The binder covers a patch of a thioredoxin family protein from an uncultured Sneathia species, a surface formed by two helical stretches and a loop, where charged side chains border a tyrosine and a few aliphatic residues. A 64-residue minibinder lays two helices across it. All structures here are models, and computation rather than experiment decides whether a change strengthens, weakens or maintains binding.

Target sequence: MKKVLLIALLNMLAFSQVTYCKIIEYNKGNDTVELYKTLTQNKKIIVEFYSPTCEPCKRMSVTLNEIQDKIKYDIIKINYRKYNNISELYDINSVPRIIVFENGKPTKQIRGAWDNKYLIENLK

Starting binder: SARAGREALDLLERYKREWGLSDRDVYRALKQLVKAADVEEFARRVARLKSADDVRAFVRELEQ

Modelled complex:
């Protein structure tokens, strides 16, 4: 009885603490409505603007995948040329660009490609 | 606040269905919402609009 209860409690605690950052490719169209809803429904969420032909963006993509288990918040990746209405909305003129959103408001921007240590410190 | 912003957006989507706003009309309004210093006032003003033309005029005013 006590061992079964303890095992159940440990599984519940372990399961509740196993939250991994999801890296999600944005695909909801050039209409910004769905993005705004997502950003305002999350206490904290990260958006990375990129281009497929941008070499620093490719390096940043590798870095984000490597540190994914160290980031608590989901990352939405947006092709800034494909979704030009979203890019204009947030004044994205160059990539890579990270914006951290808290309750729908941008609270931090990171411009350019950065290494594992910098991104972990600035995205936690 | 985030709630006021979602309420304003819900109204704009309703106005799109009821008054025939274009996707561009809604985008231009959302652009002003994202830039708004006072989201609560934005939401209050949206709630008072009475037509698609009112929406477009409201947005033009904010765009200067």
């Amino acid at each position: 009885m006590k061992k079964v209860l303890l095992i159940a409690l440990l599984n519940m605690l372990a399961f509740s603490q196993v939250t991994y950052c999801k890296i999600i490719e944005y695909n909801k169209g050039n209409d910004t409505v769905e993005l705004y809803k997502t950003l305002t429904q999350n206490k904290k969420i990260i958006v990375e603007f990129y281009s497929p032909t941008c070499e620093p963006c490719k390096r940043m993509s590798v870095t984000l995948n490597e540190i994914q288990d160290k980031i608590k918040y989901d990352i939405i990746k947006i092709n800034y040329r494909k979704y030009n209405n979203i890019s204009e909305l947030y004044d994205i003129n160059s990539v890579p660009r990270i914006i951290v959103f808290e309750n729908g408001k941008p609270t931090k921007q990171i411009r350019g490609a950065w290494d594992n240590k910098y991104l972990i410190e600035n995205l936690k | 606040s985030a709630r006021a912003g979602r309420e304003a957006l819900d109204l704009l989507e309703r106005y799109k269905r009821e008054w025939g706003l274009s996707d561009r009309d809604v985008y231009r309004a959302l652009k002003q919402l994202v830039k708004a210093a006072d989201v609560e006032e934005f939401a209050r003003r949206v709630a008072r609009l009475k037509s698609a033309d009112d929406v477009r005029a409201f947005v033009r005013e904010l765009e200067q």

The binder's first helix runs along the target's Val33, Tyr36, Lys37, Thr40 and Gln41. Its second faces the target's Thr32, Tyr36, Asn85, Glu88 and Leu89. Each mutant is built on, and compared with, the current lead, which is initially the starting binder.

## Mutant 1: E13V/L33P

The binder's Glu13 touches the target's Val33 and forms a salt bridge with its Lys37, while binder Leu33 rests on target Tyr36. Predicted binding is sharply reduced, and no reliable pose emerges. Valine cannot keep the salt bridge and proline tends to break helices, so either could be responsible.

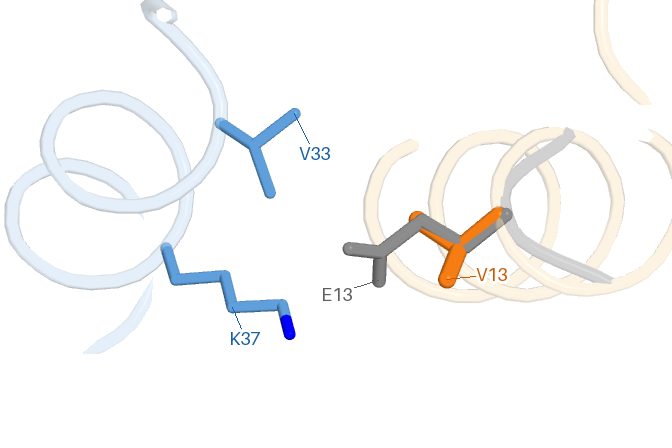
E13V overlaid on the earlier pose near Val33 and Lys37, with the old side chain gray, the new one orange and target residues blue. Throughout, dashed lines are the polar contacts of just the one model drawn; a bond that most other predictions lack is treated as absent in the text.

## Mutant 2: L30V

Leu30, in the binder's second helix, lies against the target's Thr32 and Tyr36. With valine there, predicted affinity rises greatly, and this becomes the current lead. Val30 touches the target's Thr32 and Val33, and binder Lys16 gains a salt bridge to target Asp31. The smaller side chain may let the helices settle more snugly, although binder Glu13 now sits near the like-charged target Glu34.

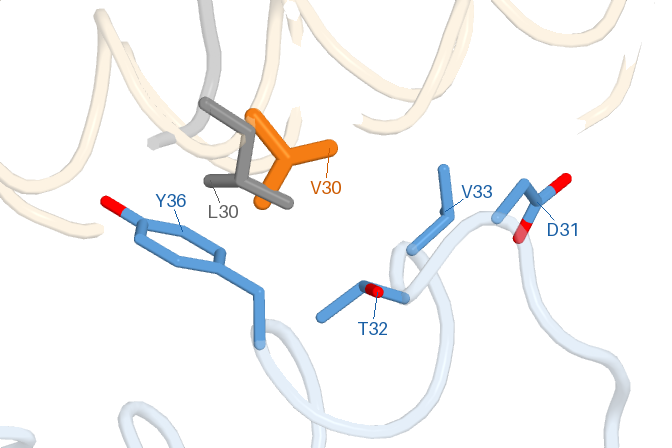
L30V with the target's Asp31, Thr32, Val33 and Tyr36.

## Mutant 3: L9F/E13Y/V34L

The binder's Leu9 contacts target Val33 and Tyr36, its Glu13 pairs with target Lys37, and its Val34 meets target Tyr36. The mutant ranks far lower and cannot be placed with confidence. All three side chains grow, so crowding is plausible, but their effects cannot be separated.

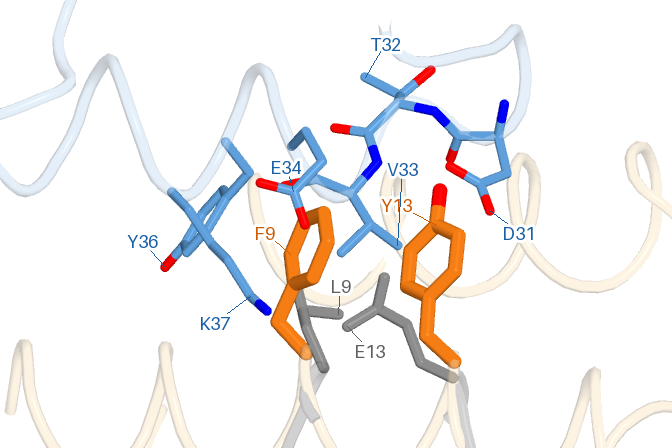
E13Y and L9F overlaid on the earlier pose, near target Val33, Glu34, Tyr36 and Lys37.

## Mutant 4: Y27L

Binder Tyr27 lies against the target's Asp31, Asn85 and Glu88, hydrogen bonding to the last. The change is predicted to destabilize the complex substantially. Leu27 touches target Thr32, Asn85 and Glu88 but offers neither a ring nor a hydroxyl, and the binder's Lys16 loses its salt bridge. These losses probably contribute.

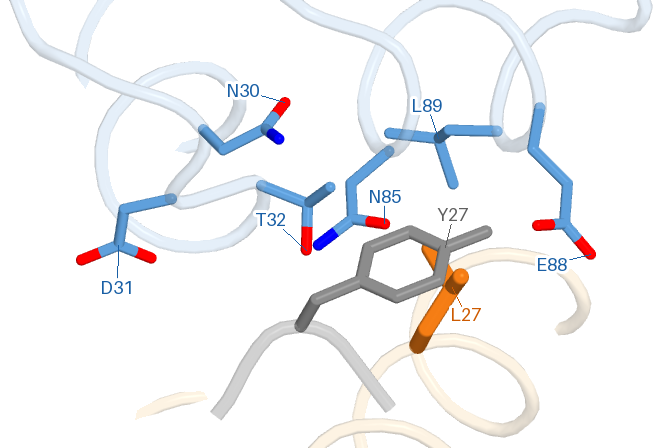
Y27L among the target's Asp31, Thr32, Asn85 and Glu88.

## Mutant 5: A2L

Ala2, at the start of the binder's first helix, touches target Thr40. Leucine is far inferior by the score. It also reaches target Asn103, but binder Arg6 loses contact with target Tyr36 and Gln41, suggesting that the added bulk nudges the helix out of place.

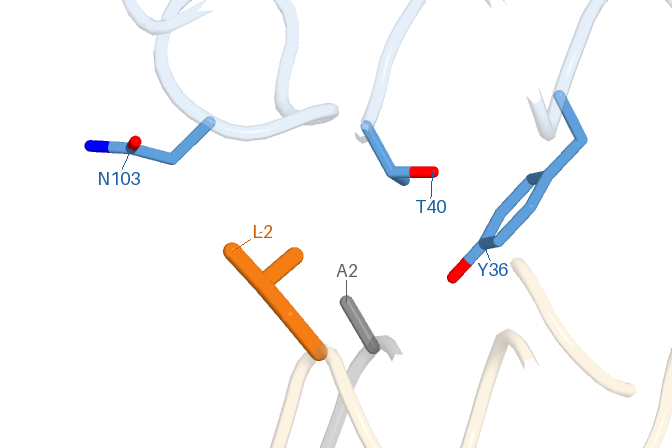
A2L beside the target's Tyr36, Thr40 and Asn103.

## Mutant 6: Y27F

This change removes only the hydroxyl through which binder Tyr27 bonds to target Glu88. Predicted affinity falls steeply. Phe27 still touches the target's Asn85 and Glu88 but trades Asp31 for Thr32, and binder Lys31 gains a salt bridge to Glu88. In this setting, that pairing apparently does not make up for the lost hydrogen bond and altered packing.

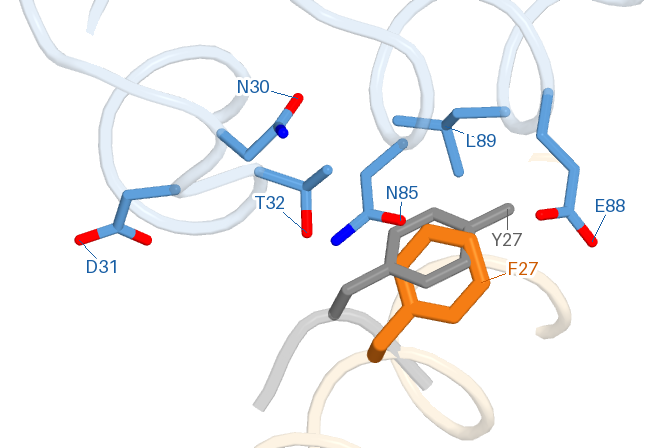
Y27F with target Asp31, Thr32, Asn85 and Glu88.

## Mutant 7: L9Q/D23T/V34I

Binder Leu9 and Val34 both contact target Tyr36, while binder Asp23 sits by the target's Asn30 and like-charged Asp31. The combination ranks much lower, with no dependable pose. Any relief of charge repulsion may be outweighed by a polar glutamine in a hydrophobic contact, or by the larger isoleucine.

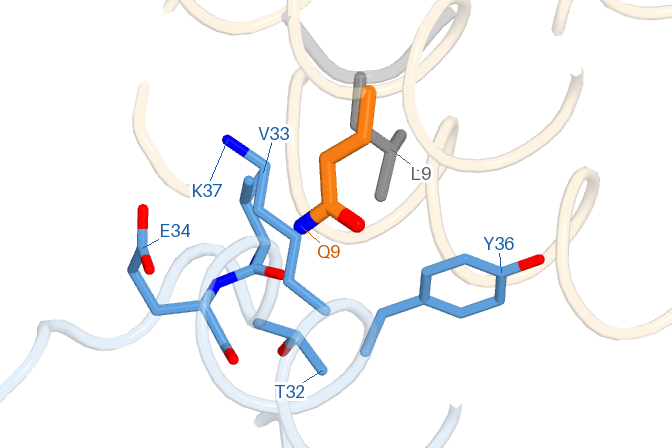
L9Q overlaid on the earlier pose, near target Val33, Tyr36 and Lys37.

## Mutant 8: E13V/K16Y/L33I

The binder's Glu13 and Lys16 form salt bridges with target Lys37 and Asp31, respectively, and its Leu33 touches target Tyr36. Predicted binding is greatly reduced, and the model finds no convincing arrangement. Removing two charge pairs at once is a likely cause, though the isoleucine may contribute.

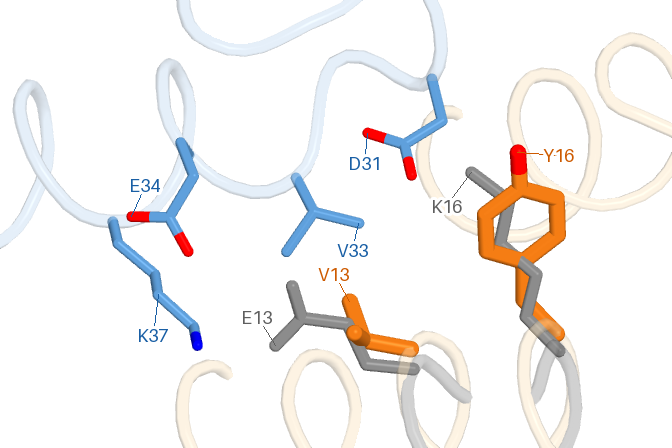
E13V and K16Y overlaid on the earlier pose, with target Asp31, Val33, Glu34 and Lys37.

## Mutant 9: V34A

Binder Val34 leans on target Tyr36. Trimming it to alanine is predicted to destabilize the complex severely, leaving no trustworthy pose. Because this change stands alone, it suggests that valine's two methyl groups provide important packing against the ring.

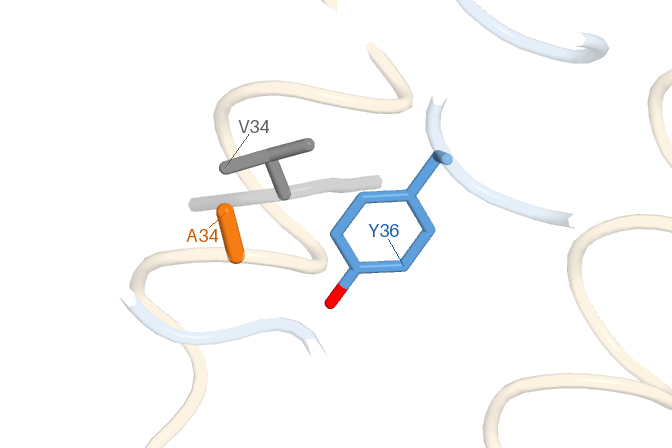
V34A next to the target's Tyr36.

## Mutant 10: R6K/V34D

Binder Arg6 hydrogen bonds to the side chain and backbone of target Thr40 and touches the target's Tyr36, Lys37 and Gln41. Binder Val34 also meets Tyr36. The pair is far inferior by the score, and its placement is uncertain. Lysine has fewer hydrogen-bond donors than arginine, and aspartate puts charge into a hydrophobic contact, so both could hurt.

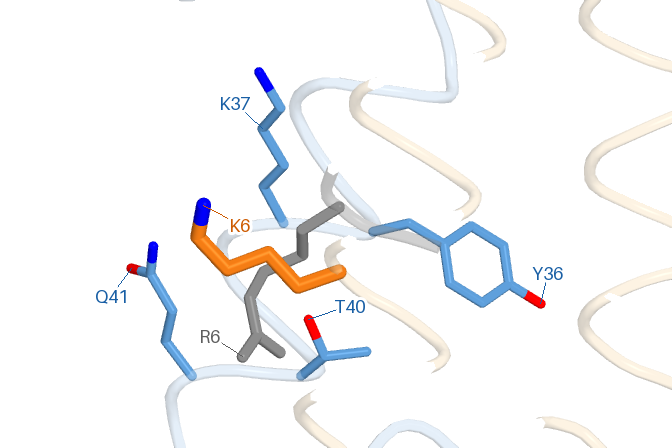
R6K with target Tyr36, Lys37, Thr40 and Gln41.

## Mutant 11: A2Q/R6H/E13W

The binder's Ala2 and Arg6 both meet target Thr40, and its Glu13 pairs with target Lys37. Predicted affinity falls a long way, without a credible pose. Histidine may be too short to reproduce arginine's hydrogen bonds, but the two enlarged side chains are suspects too.

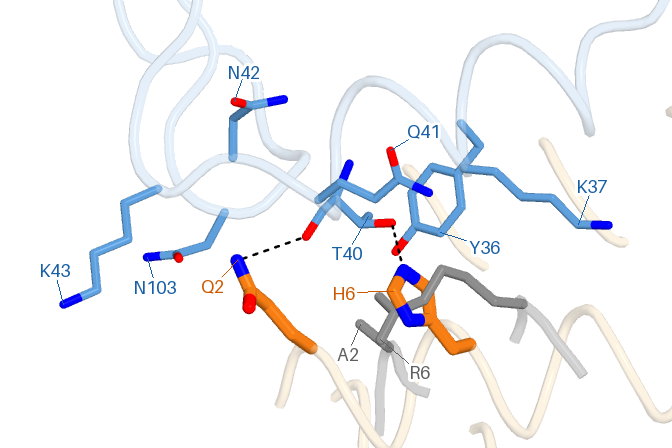
R6H and A2Q near the target's Tyr36, Thr40, Gln41 and Asn103.

## Mutant 12: R3E/E13R/Y27F

Binder Arg3 has no lasting contact with the target. Binder Glu13 lies between target Lys37 and Glu34, and binder Tyr27 bonds to target Glu88. Predicted binding is improved, and all three changes enter the current lead.

Arg13 forms salt bridges with the target's Asp31 and Glu34, turning repulsion into attraction, while Glu3 stays clear of the interface. Phe27 keeps the contact with target Asp31 and adds Leu89, and binder Lys31 pairs with target Glu88. The charge reversal at 13 is an appealing explanation, but it is not isolated. Since Y27F alone ranks far lower, its effect is either offset or altered by its companions.

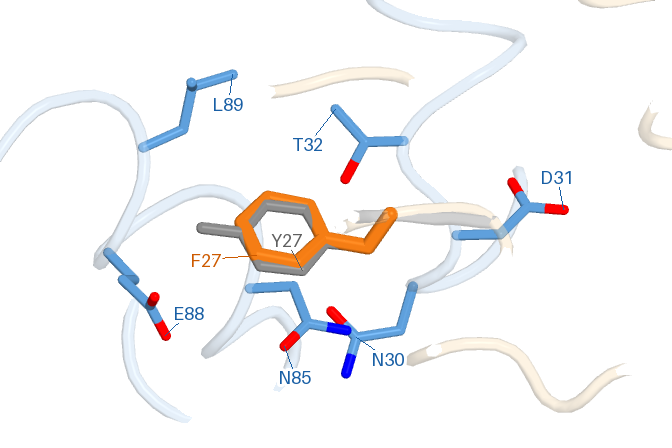
Y27F among target Asp31, Asn85, Glu88 and Leu89.

## Mutant 13: R13I/D23Q

Binder Arg13 pairs with the target's Asp31 and Glu34, and binder Asp23 touches its Asn30 and Asp31. This mutant ranks far below the current lead. Ile13 retains only the contact with target Val33, Gln23 makes no steady contact, and binder Arg6 loses several. The missing salt bridges probably matter, though the changes are not tested separately.

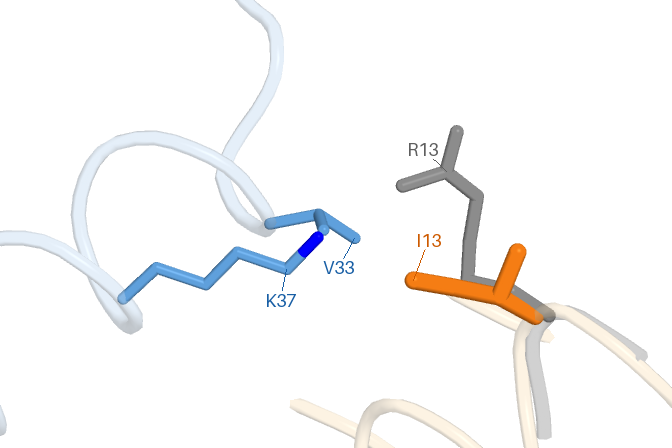
R13I near target Val33 and Lys37, with the old binder overlaid on the new pose.

## Mutant 14: K16R

Binder Lys16 forms a salt bridge with target Asp31. With arginine, predicted binding is reduced. The salt bridge survives, so the contacts do not explain the drop.

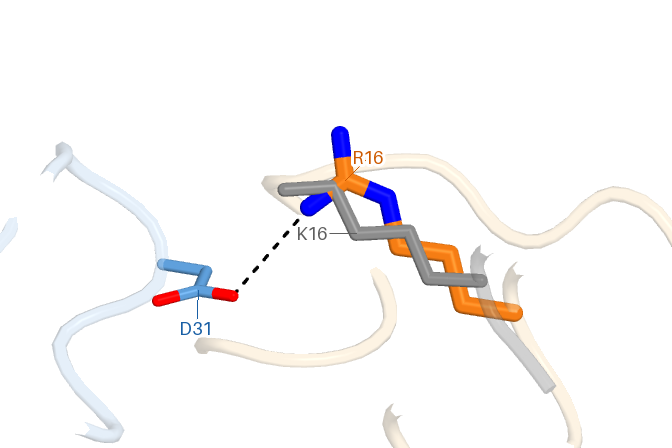
K16R beside the target's Asp31.

## Mutant 15: A2L

The binder's Ala2 still touches target Thr40 in the current lead. Predicted affinity falls markedly with leucine, as it does in mutant 5. Leu2 reaches the target's Thr40, Lys43 and Asn103, while binder Arg6 shifts its backbone hydrogen bond from target Thr40 to Lys37 and loses Tyr36 and Gln41. Again, bulk seems to displace a useful neighbor.

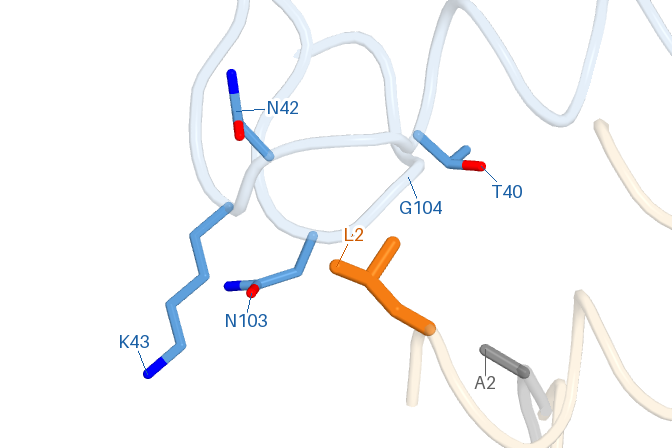
A2L with target Thr40, Lys43 and Asn103.

## Mutant 16: L9V/A37L

Binder Leu9 rests on the target's Val33 and Tyr36, whereas Ala37, in a binder loop, has no persistent target contact. The mutant is superior by the score, and both changes are kept. Val9 preserves those contacts and adds target Lys37, although binder Arg6 no longer touches Tyr36. Leu37 remains off the interface. Valine may allow a closer fit, or leucine may support the binder's fold; this pair cannot distinguish the two.

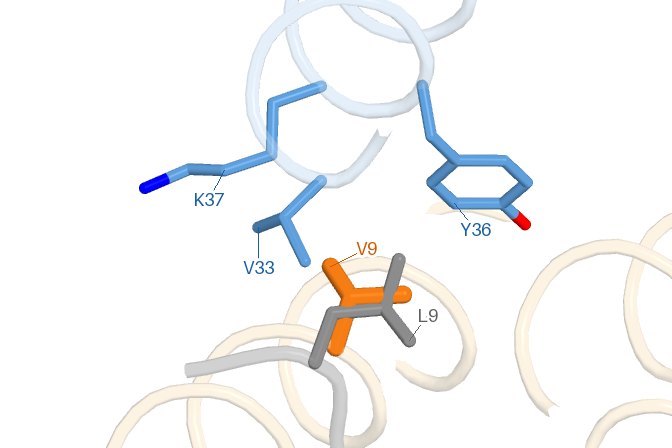
L9V against the target's Val33, Tyr36 and Lys37.

## What this target wants

Mutant 16 is the best design overall. It carries R3E/L9V/E13R/Y27F/L30V/A37L, ranks far above the starting binder and has a confidently modelled interface.

Final binder: SAEAGREAVDLLRRYKREWGLSDRDVFRAVKQLVKALDVEEFARRVARLKSADDVRAFVRELEQ

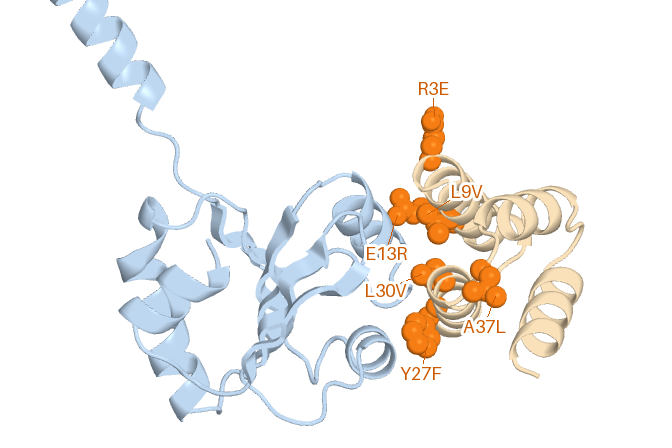
The final complex, with the target pale blue, the binder pale orange and side chains that differ from the start as orange spheres.

The predictions favor compact hydrophobic side chains around the target's Val33 and Tyr36: valine at binder positions 9, 30 and 34, alongside Leu33. The evidence is most direct at 30, where valine outranks leucine, and at 34, where it outranks alanine.

Around that center, they favor complementary polar groups. Binder Arg6 hydrogen bonds to target Thr40, Arg13 and Lys16 of the binder meet the target's Glu34 and Asp31, and binder Asp10 pairs with target Lys37. The binder's Arg24 and Lys31 both engage target Glu88. Binder position 27 suits an aromatic ring against target Asn85 and Glu88, with phenylalanine succeeding only in combination.

The predictions argue against leucine at binder positions 2 and 27, alanine at 34 and arginine at 16. They also caution against replacing Arg6 or putting an uncharged residue at 13, although those changes appear only alongside others.